Client: The target is a resolvase/invertase-type recombinase catalytic domain-containing protein from unclassified Marinobacterium.

Target sequence: MSLFGYASIHDDEGKAQLQARLADSARVAGIELDSVAFEETSEPIQLLKILDKLKSGDLLLLSKVYDFTRLSSDQFAKVAQVLLEKQISIAACDVLDSVISLRSNDKARYLTSQVLIEMIAQQSQPARV

Starting minibinder: MTLEEVIDKLEKEFGNGEEVKKIAYKIAKLSDDPEEVLEAFRRAALILKYGQYRMAKRLLKKLGRPEYAKIPFDEEGIKALAEEAKKILRQ

Structure prediction before any mutation:
Amino acid sequence: MSLFGYASIHDDEGKAQLQARLADSARVAGIELDSVAFEETSEPIQLLKILDKLKSGDLLLLSKVYDFTRLSSDQFAKVAQVLLEKQISIAACDVLDSVISLRSNDKARYLTSQVLIEMIAQQSQPARV
Amino acid sequence: MTLEEVIDKLEKEFGNGEEVKKIAYKIAKLSDDPEEVLEAFRRAALILKYGQYRMAKRLLKKLGRPEYAKIPFDEEGIKALAEEAKKILRQ
Repeated sequence: MSLFGYASIHDDEGKAQLQARLADSARVAGIELDSVAFEETSEPIQLLKILDKLKSGDLLLLSKVYDFTRLSSDQFAKVAQVLLEKQISIAACDVLDSVISLRSNDKARYLTSQVLIEMIAQQSQPARV
Repeated sequence: MTLEEVIDKLEKEFGNGEEVKKIAYKIAKLSDDPEEVLEAFRRAALILKYGQYRMAKRLLKKLGRPEYAKIPFDEEGIKALAEEAKKILRQ
């Protein structure tokens, strides 16, 4: 079980800031951050490369939920397929509870990640709740 | 509680019944406890909503609008932040 970090670079955030955020959240989760990839363009090239390295049950830590939701439905469809197939659990640094959930490998974390991926893939967001 | 009762609750909570139903049936293949399905939806929705909230507040703070940092995490506040952030990102 490996923890991979991912961050898209947009607005004025730099790699150092994003690296520190991911490292801090990995400490909170109590899991060693295995590697980090940064996306510098709108295309999810680096994310897709991470997906090729992922093994079943691995963990993906996003710097922000926006790292996924910024992608179009076409861009995310392939990402979602791999994440669901490999049963990847998702956490985001901007949602502390998702990071804390990485501390335990329970069914609730897994089911939540599956629903989250499906919601993003279908562009279904309960933003108004 | 049955899966059908869970789906009914989710449709009322999220307002997008067809998409909710499709996801719920997929998740029900992974869990035989409808309460687990309901909780997974609520947790996932909260992650999406809070992520949007945090991103909007961060953007507005960087654009010299720190007054938005105090908008509470609720339905009206999140909607207001999201609309303001969309306007700024389009410019």

Consultant: Every structure, gain, loss and unchanged result here is a computational estimate, not a measurement.

Client: Is binding lost with the binder changes Ile47Leu and Arg58His?

Consultant: Yes, predicted binding declines sharply. Leu47 still touches the target's Val95 and Leu116 but loses Ser98. His58 trades a salt bridge with target Asp11 for contact with target His10 and Tyr66, and the binder shifts position. Either change could be responsible.

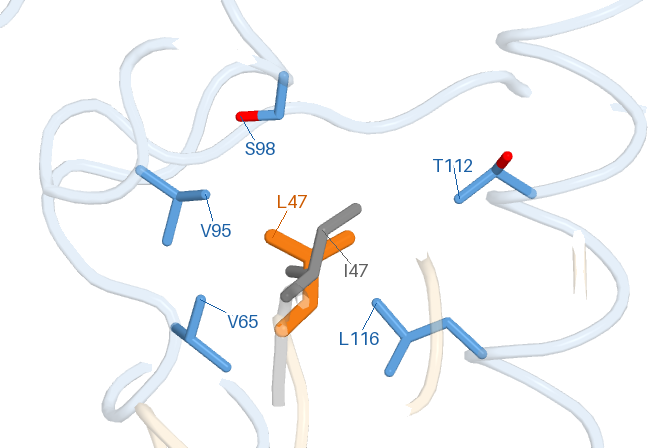
Ile47Leu, with the old side chain gray, the new one orange, and target residues including Val95, Ser98 and Leu116 blue. Each close-up shows one of several predicted models, with close polar atoms joined by dashes; only those that persist from model to model count as bonds in the text.

Client: Any binding penalty from Leu48Glu with Arg58Asn?

Consultant: Yes, a large predicted penalty. Leu48 nestles against the target's Leu116, Met119 and Ile120, whereas Glu48 only hydrogen-bonds to target Gln123. A charge probably suits that greasy patch poorly, though Asn58 also gives up the bridge to target Asp11.

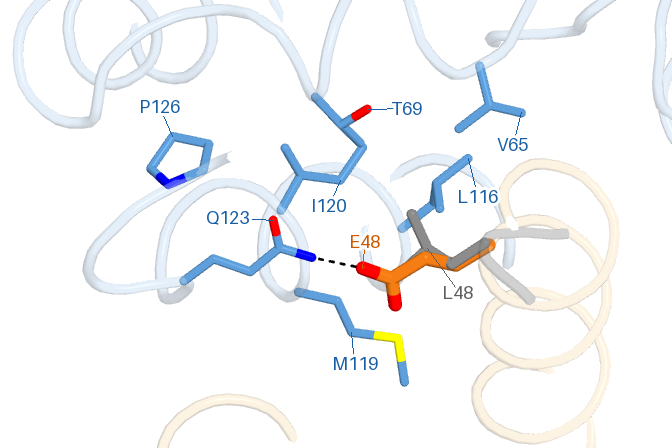
Leu48Glu beside target Leu116, Met119, Ile120 and Gln123.

Client: Does the Met55Glu, Leu63His variant retain less affinity than the starting design?

Consultant: No, it is predicted to hold more, and becomes the working design. Residue 55 touches target Tyr66 either way, and residue 63 has no lasting contact. The binder's Ala44 gains target Met119, while its Arg58 nears the like-charged target Lys64. These contacts don't clearly explain the gain.

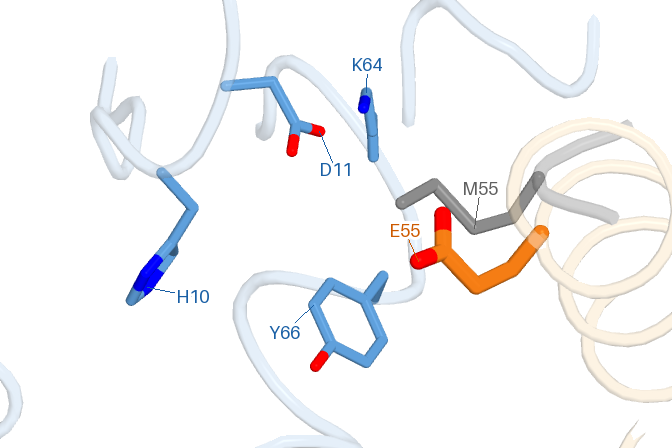
Met55Glu near target Lys64 and Tyr66.

Client: Is binding lost with Ala40Asp and Arg43Thr?

Consultant: Yes, modelled binding falls steeply, and the binder cannot be placed reliably. Ala40 normally rests on target Leu111, and Arg43 on target Thr112. A charge beside leucine, or a shorter reach at 43, may be the cause.

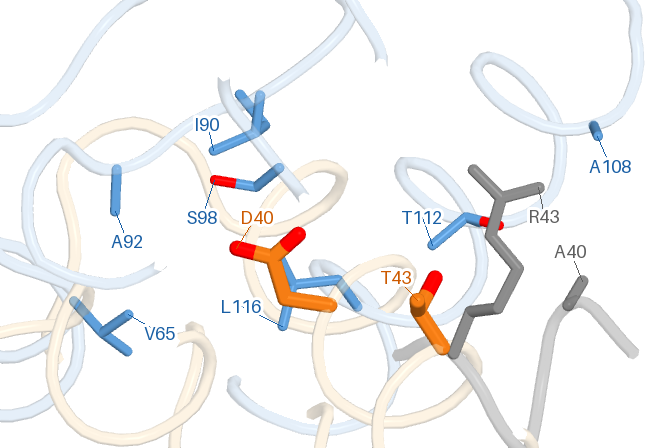
Arg43Thr and Ala40Asp laid onto the earlier design's pose, near target Ala108, Thr112 and Leu116.

Client: Any penalty from Arg43Val with Arg58Lys?

Consultant: Yes, a heavy computed penalty, with no dependable binding arrangement. In the working design, Arg43 lies against target Thr112 and Arg58 sits near target Lys64. Lysine keeps the charge, so I suspect the loss of Arg43, though it isn't isolated.

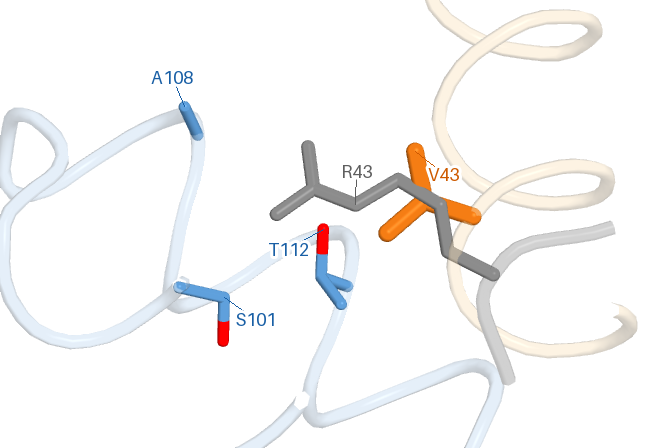
Arg43Val with target Ser101, Ala108 and Thr112.

Client: Does the Leu38Val, Arg54Lys variant retain less affinity than the working design?

Consultant: Yes, it is expected to retain less. Lys54 keeps arginine's hydrogen bond to the backbone of target Asp94 but no longer rests against that residue. Position 38 has no stable target contact either way, so any effect there may come through the binder's own fold.

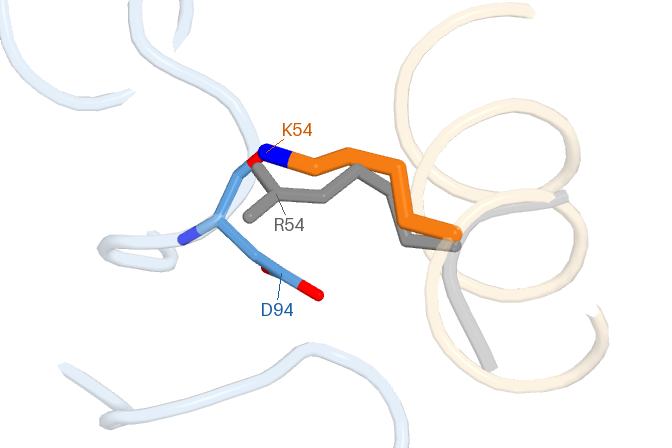
Arg54Lys beside target Asp94.

Client: Is binding lost with Phe41Leu and Leu48Glu?

Consultant: Yes, predicted binding drops greatly, leaving the placement uncertain. Phe41 covers the target's Val115 and Met119, and Leu48 its Met119 and Ile120. Shrinking one and charging the other probably undermines this hydrophobic surface.

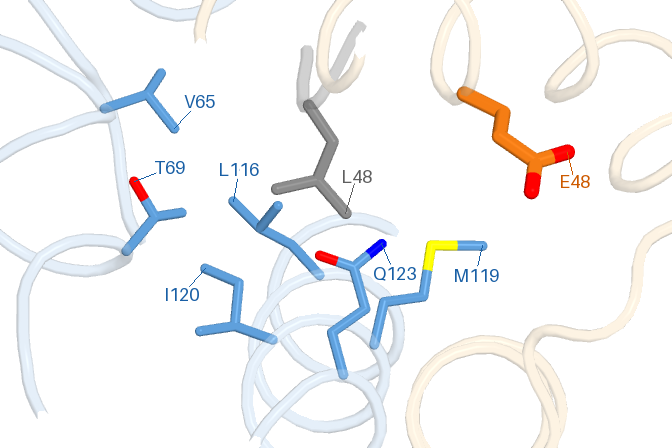
Leu48Glu superimposed on the earlier design's pose, by target Leu116, Met119 and Ile120.

Client: Any penalty from Phe41Glu with Arg54His?

Consultant: Yes, a severe one in the prediction, which finds no trustworthy fit. Glutamate brings charge where the ring meets target Val115 and Met119, a likely mismatch. Replacing Arg54, the partner of target Asp94, could also contribute.

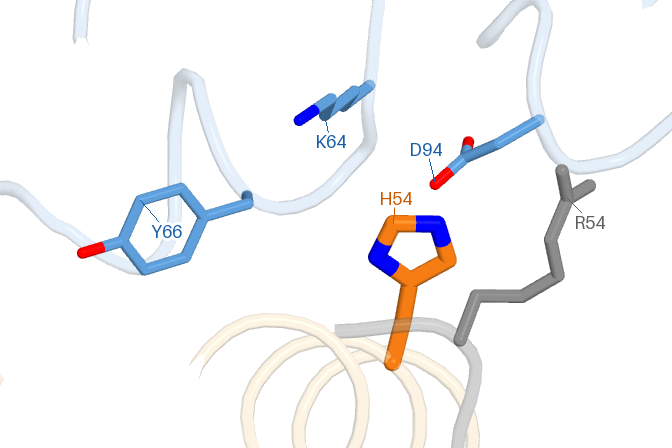
Arg54His overlaid on the earlier design's pose, with target Lys64, Tyr66 and Asp94.

Client: Does the Ile23Tyr, Glu55Met variant retain less affinity?

Consultant: Yes, far less, as modelled. Ile23 meets the target's Glu118, Met119 and Gln122; tyrosine keeps only Glu118 and adds target Val115. Met55 still touches target Tyr66, but the binder's Leu30, Ser31 and Arg54 all lose contacts. The bulky ring may wedge the surfaces apart.

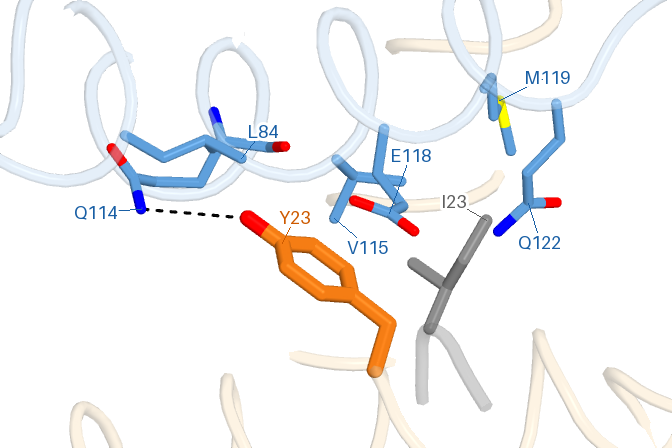
Ile23Tyr among target Val115, Glu118, Met119 and Gln122.

Client: Is binding lost with Gln52Arg and Ala56Leu?

Consultant: No, predicted binding is gained, and both changes join the working design. Neither original residue steadily engages the target. Arg52 doesn't either, and Leu56 only grazes target Val129, so the contacts leave the improvement unexplained.

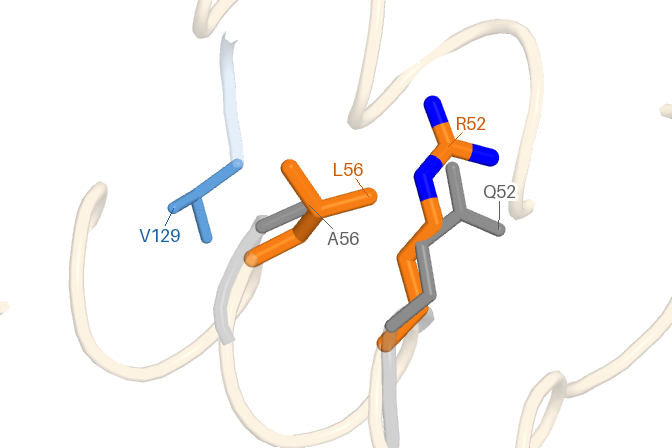
Gln52Arg and Ala56Leu with target Val129.

Client: Any penalty from Glu36Phe with Phe41Glu?

Consultant: Yes, a large computed penalty, and no reliable complex emerges. Phenylalanine cannot replace Glu36's salt bridge to target Lys107, and glutamate is a poor substitute for Phe41 against target Val115 and Met119. Both mismatches plausibly matter.

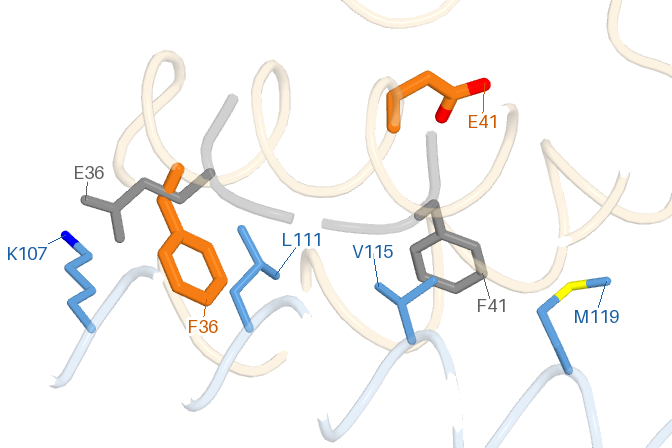
Glu36Phe and Phe41Glu with target Lys107, Leu111, Val115 and Met119.

Client: Does the Glu19Val, Arg54Met variant retain less affinity?

Consultant: No, predicted affinity is about the same. Val19 settles against target Gln122, which Glu19 only brushes. Met54 touches target Asp94 without the hydrogen bond, and the bridge that the working design now has between its Glu55 and target Lys64 disappears. Those polar links seem dispensable, unless Val19 compensates.

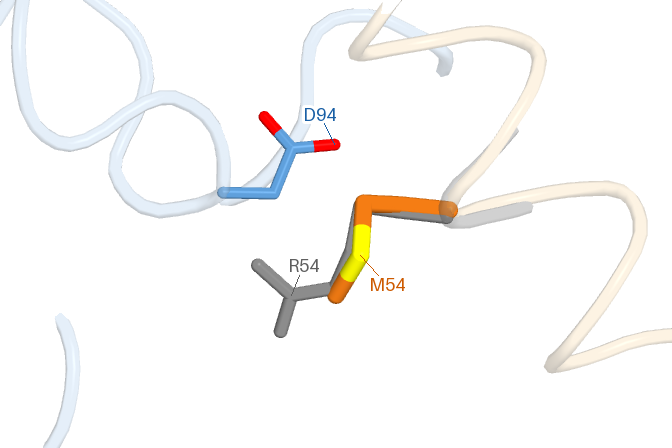
Arg54Met next to target Asp94.

Client: Is binding lost with Lys9Ile and Asp74Thr?

Consultant: No, modelled binding is essentially preserved, and the working design stays. Position 9, in the first helix, and position 74, in a loop, have no persistent target contact before or after. The binder's Arg54 stops leaning on target Asp94, apparently at little cost.

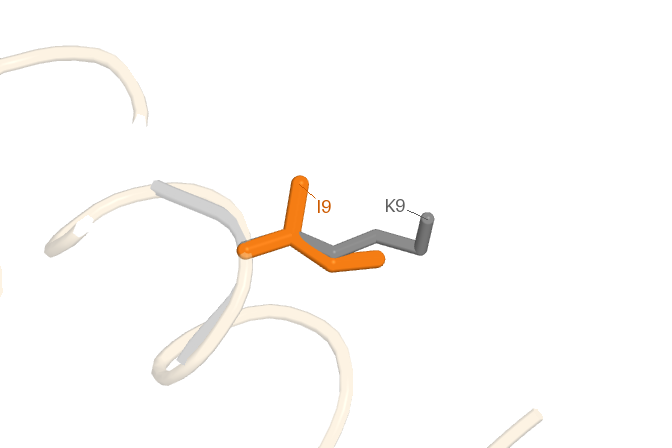
Lys9Ile, with no target residue close enough to draw.

Client: Any penalty from Ile27Val with Glu55Met?

Consultant: Essentially none is predicted, and no bonus either. The smaller Val27 keeps target Val115 but loses Gln114; Met55 keeps target Tyr66 but loses the Lys64 bridge. New contacts, from binder Ile23 to target Val115 and binder Leu89 to target Val129, may compensate. Tolerating Met55 here points toward Ile23Tyr as the problem in their shared trial.

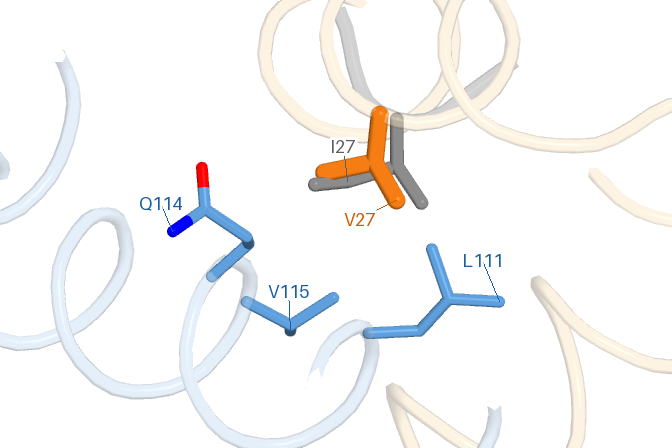
Ile27Val by target Leu111, Gln114 and Val115.

Client: Does the Ser31Arg, Leu48Gln variant retain less affinity?

Consultant: Yes, its computed affinity is lower. Loop residue 31 touches target Leu111 either way. Gln48, like glutamate, abandons the target's Leu116, Met119 and Ile120 for a hydrogen bond to Gln123. That suggests losing hydrophobic contact is costly even without adding charge there.

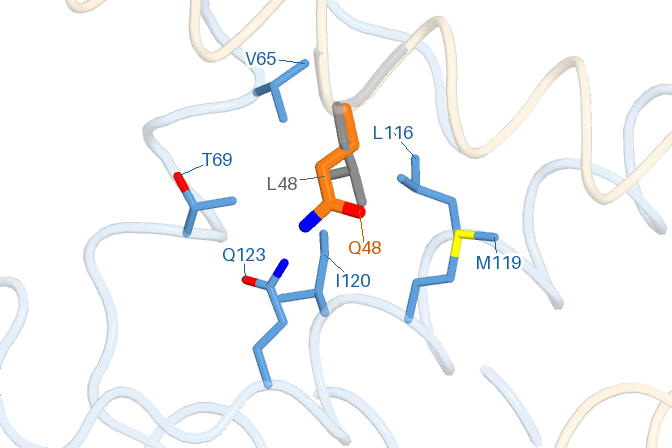
Leu48Gln near target Leu116, Met119, Ile120 and Gln123.

Client: Is binding lost with Glu19Gly and Glu55Leu?

Consultant: No, it is predicted to stay about level. Gly19's backbone hydrogen-bonds to target Gln122, replacing a faint touch. Leu55 keeps target Tyr66 and reaches Val129 but loses the Lys64 bridge. The binder's Ile23 gains target Val115, while its Arg58 loses a bridge to target Asp12. These exchanges may cancel.

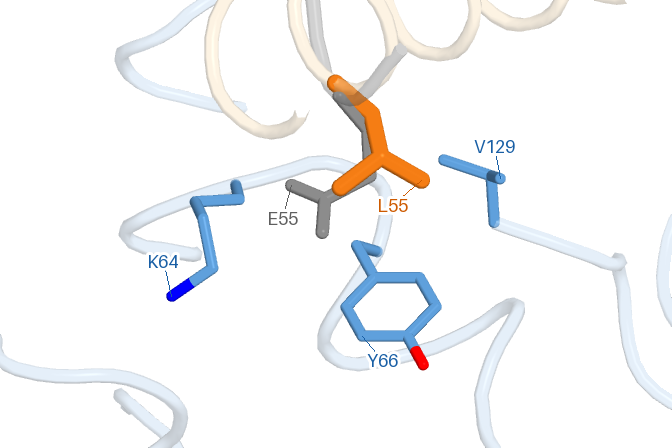
Glu55Leu with target Lys64, Tyr66 and Val129.

Client: Which design comes out best overall?

Consultant: The one carrying Met55Glu, Leu63His, Gln52Arg and Ala56Leu. It is predicted to bind better than the start, with a confidently modelled interface.

Final sequence: MTLEEVIDKLEKEFGNGEEVKKIAYKIAKLSDDPEEVLEAFRRAALILKYGRYRELKRLLKKHGRPEYAKIPFDEEGIKALAEEAKKILRQ

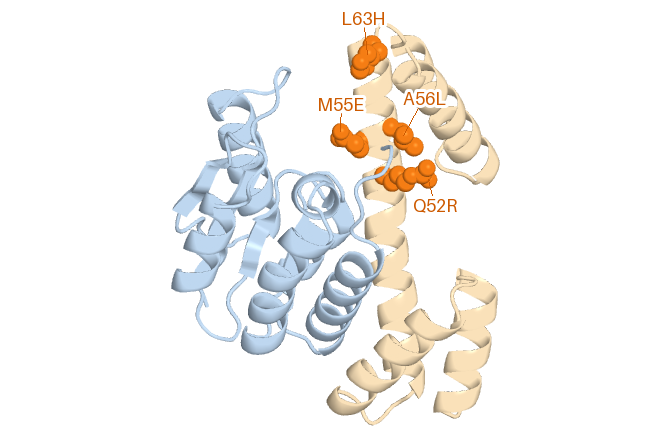
The final complex, with the target pale blue, the binder pale orange and side chains that differ from the start as orange spheres.

Client: What does this target want from a binder?

Consultant: The predictions favor hydrophobic coverage of the target helix bearing Leu111, Val115, Leu116, Met119 and Ile120. The binder supplies Ile23, Ile27 and Leu30 from its second helix. Its third adds small Ala40 and Ala44, aromatic Phe41, and aliphatic Ile47 and Leu48, with long Arg43 against target Thr112. Around these, binder Lys26, Glu36, Arg58 and Lys62 form salt bridges with target Glu118, Lys107, Asp12 and Asp11, respectively.

Because the changes come in pairs, individual preferences are inferences. The predictions argue most consistently against polar residues at binder position 48, charge at 41 and shorter side chains at 43, and more tentatively against charge at 40, a bulky ring at 23 or replacing Arg58. Positions 19 and 55 look tolerant. The favored designs leave the hydrophobic center intact and vary its surroundings.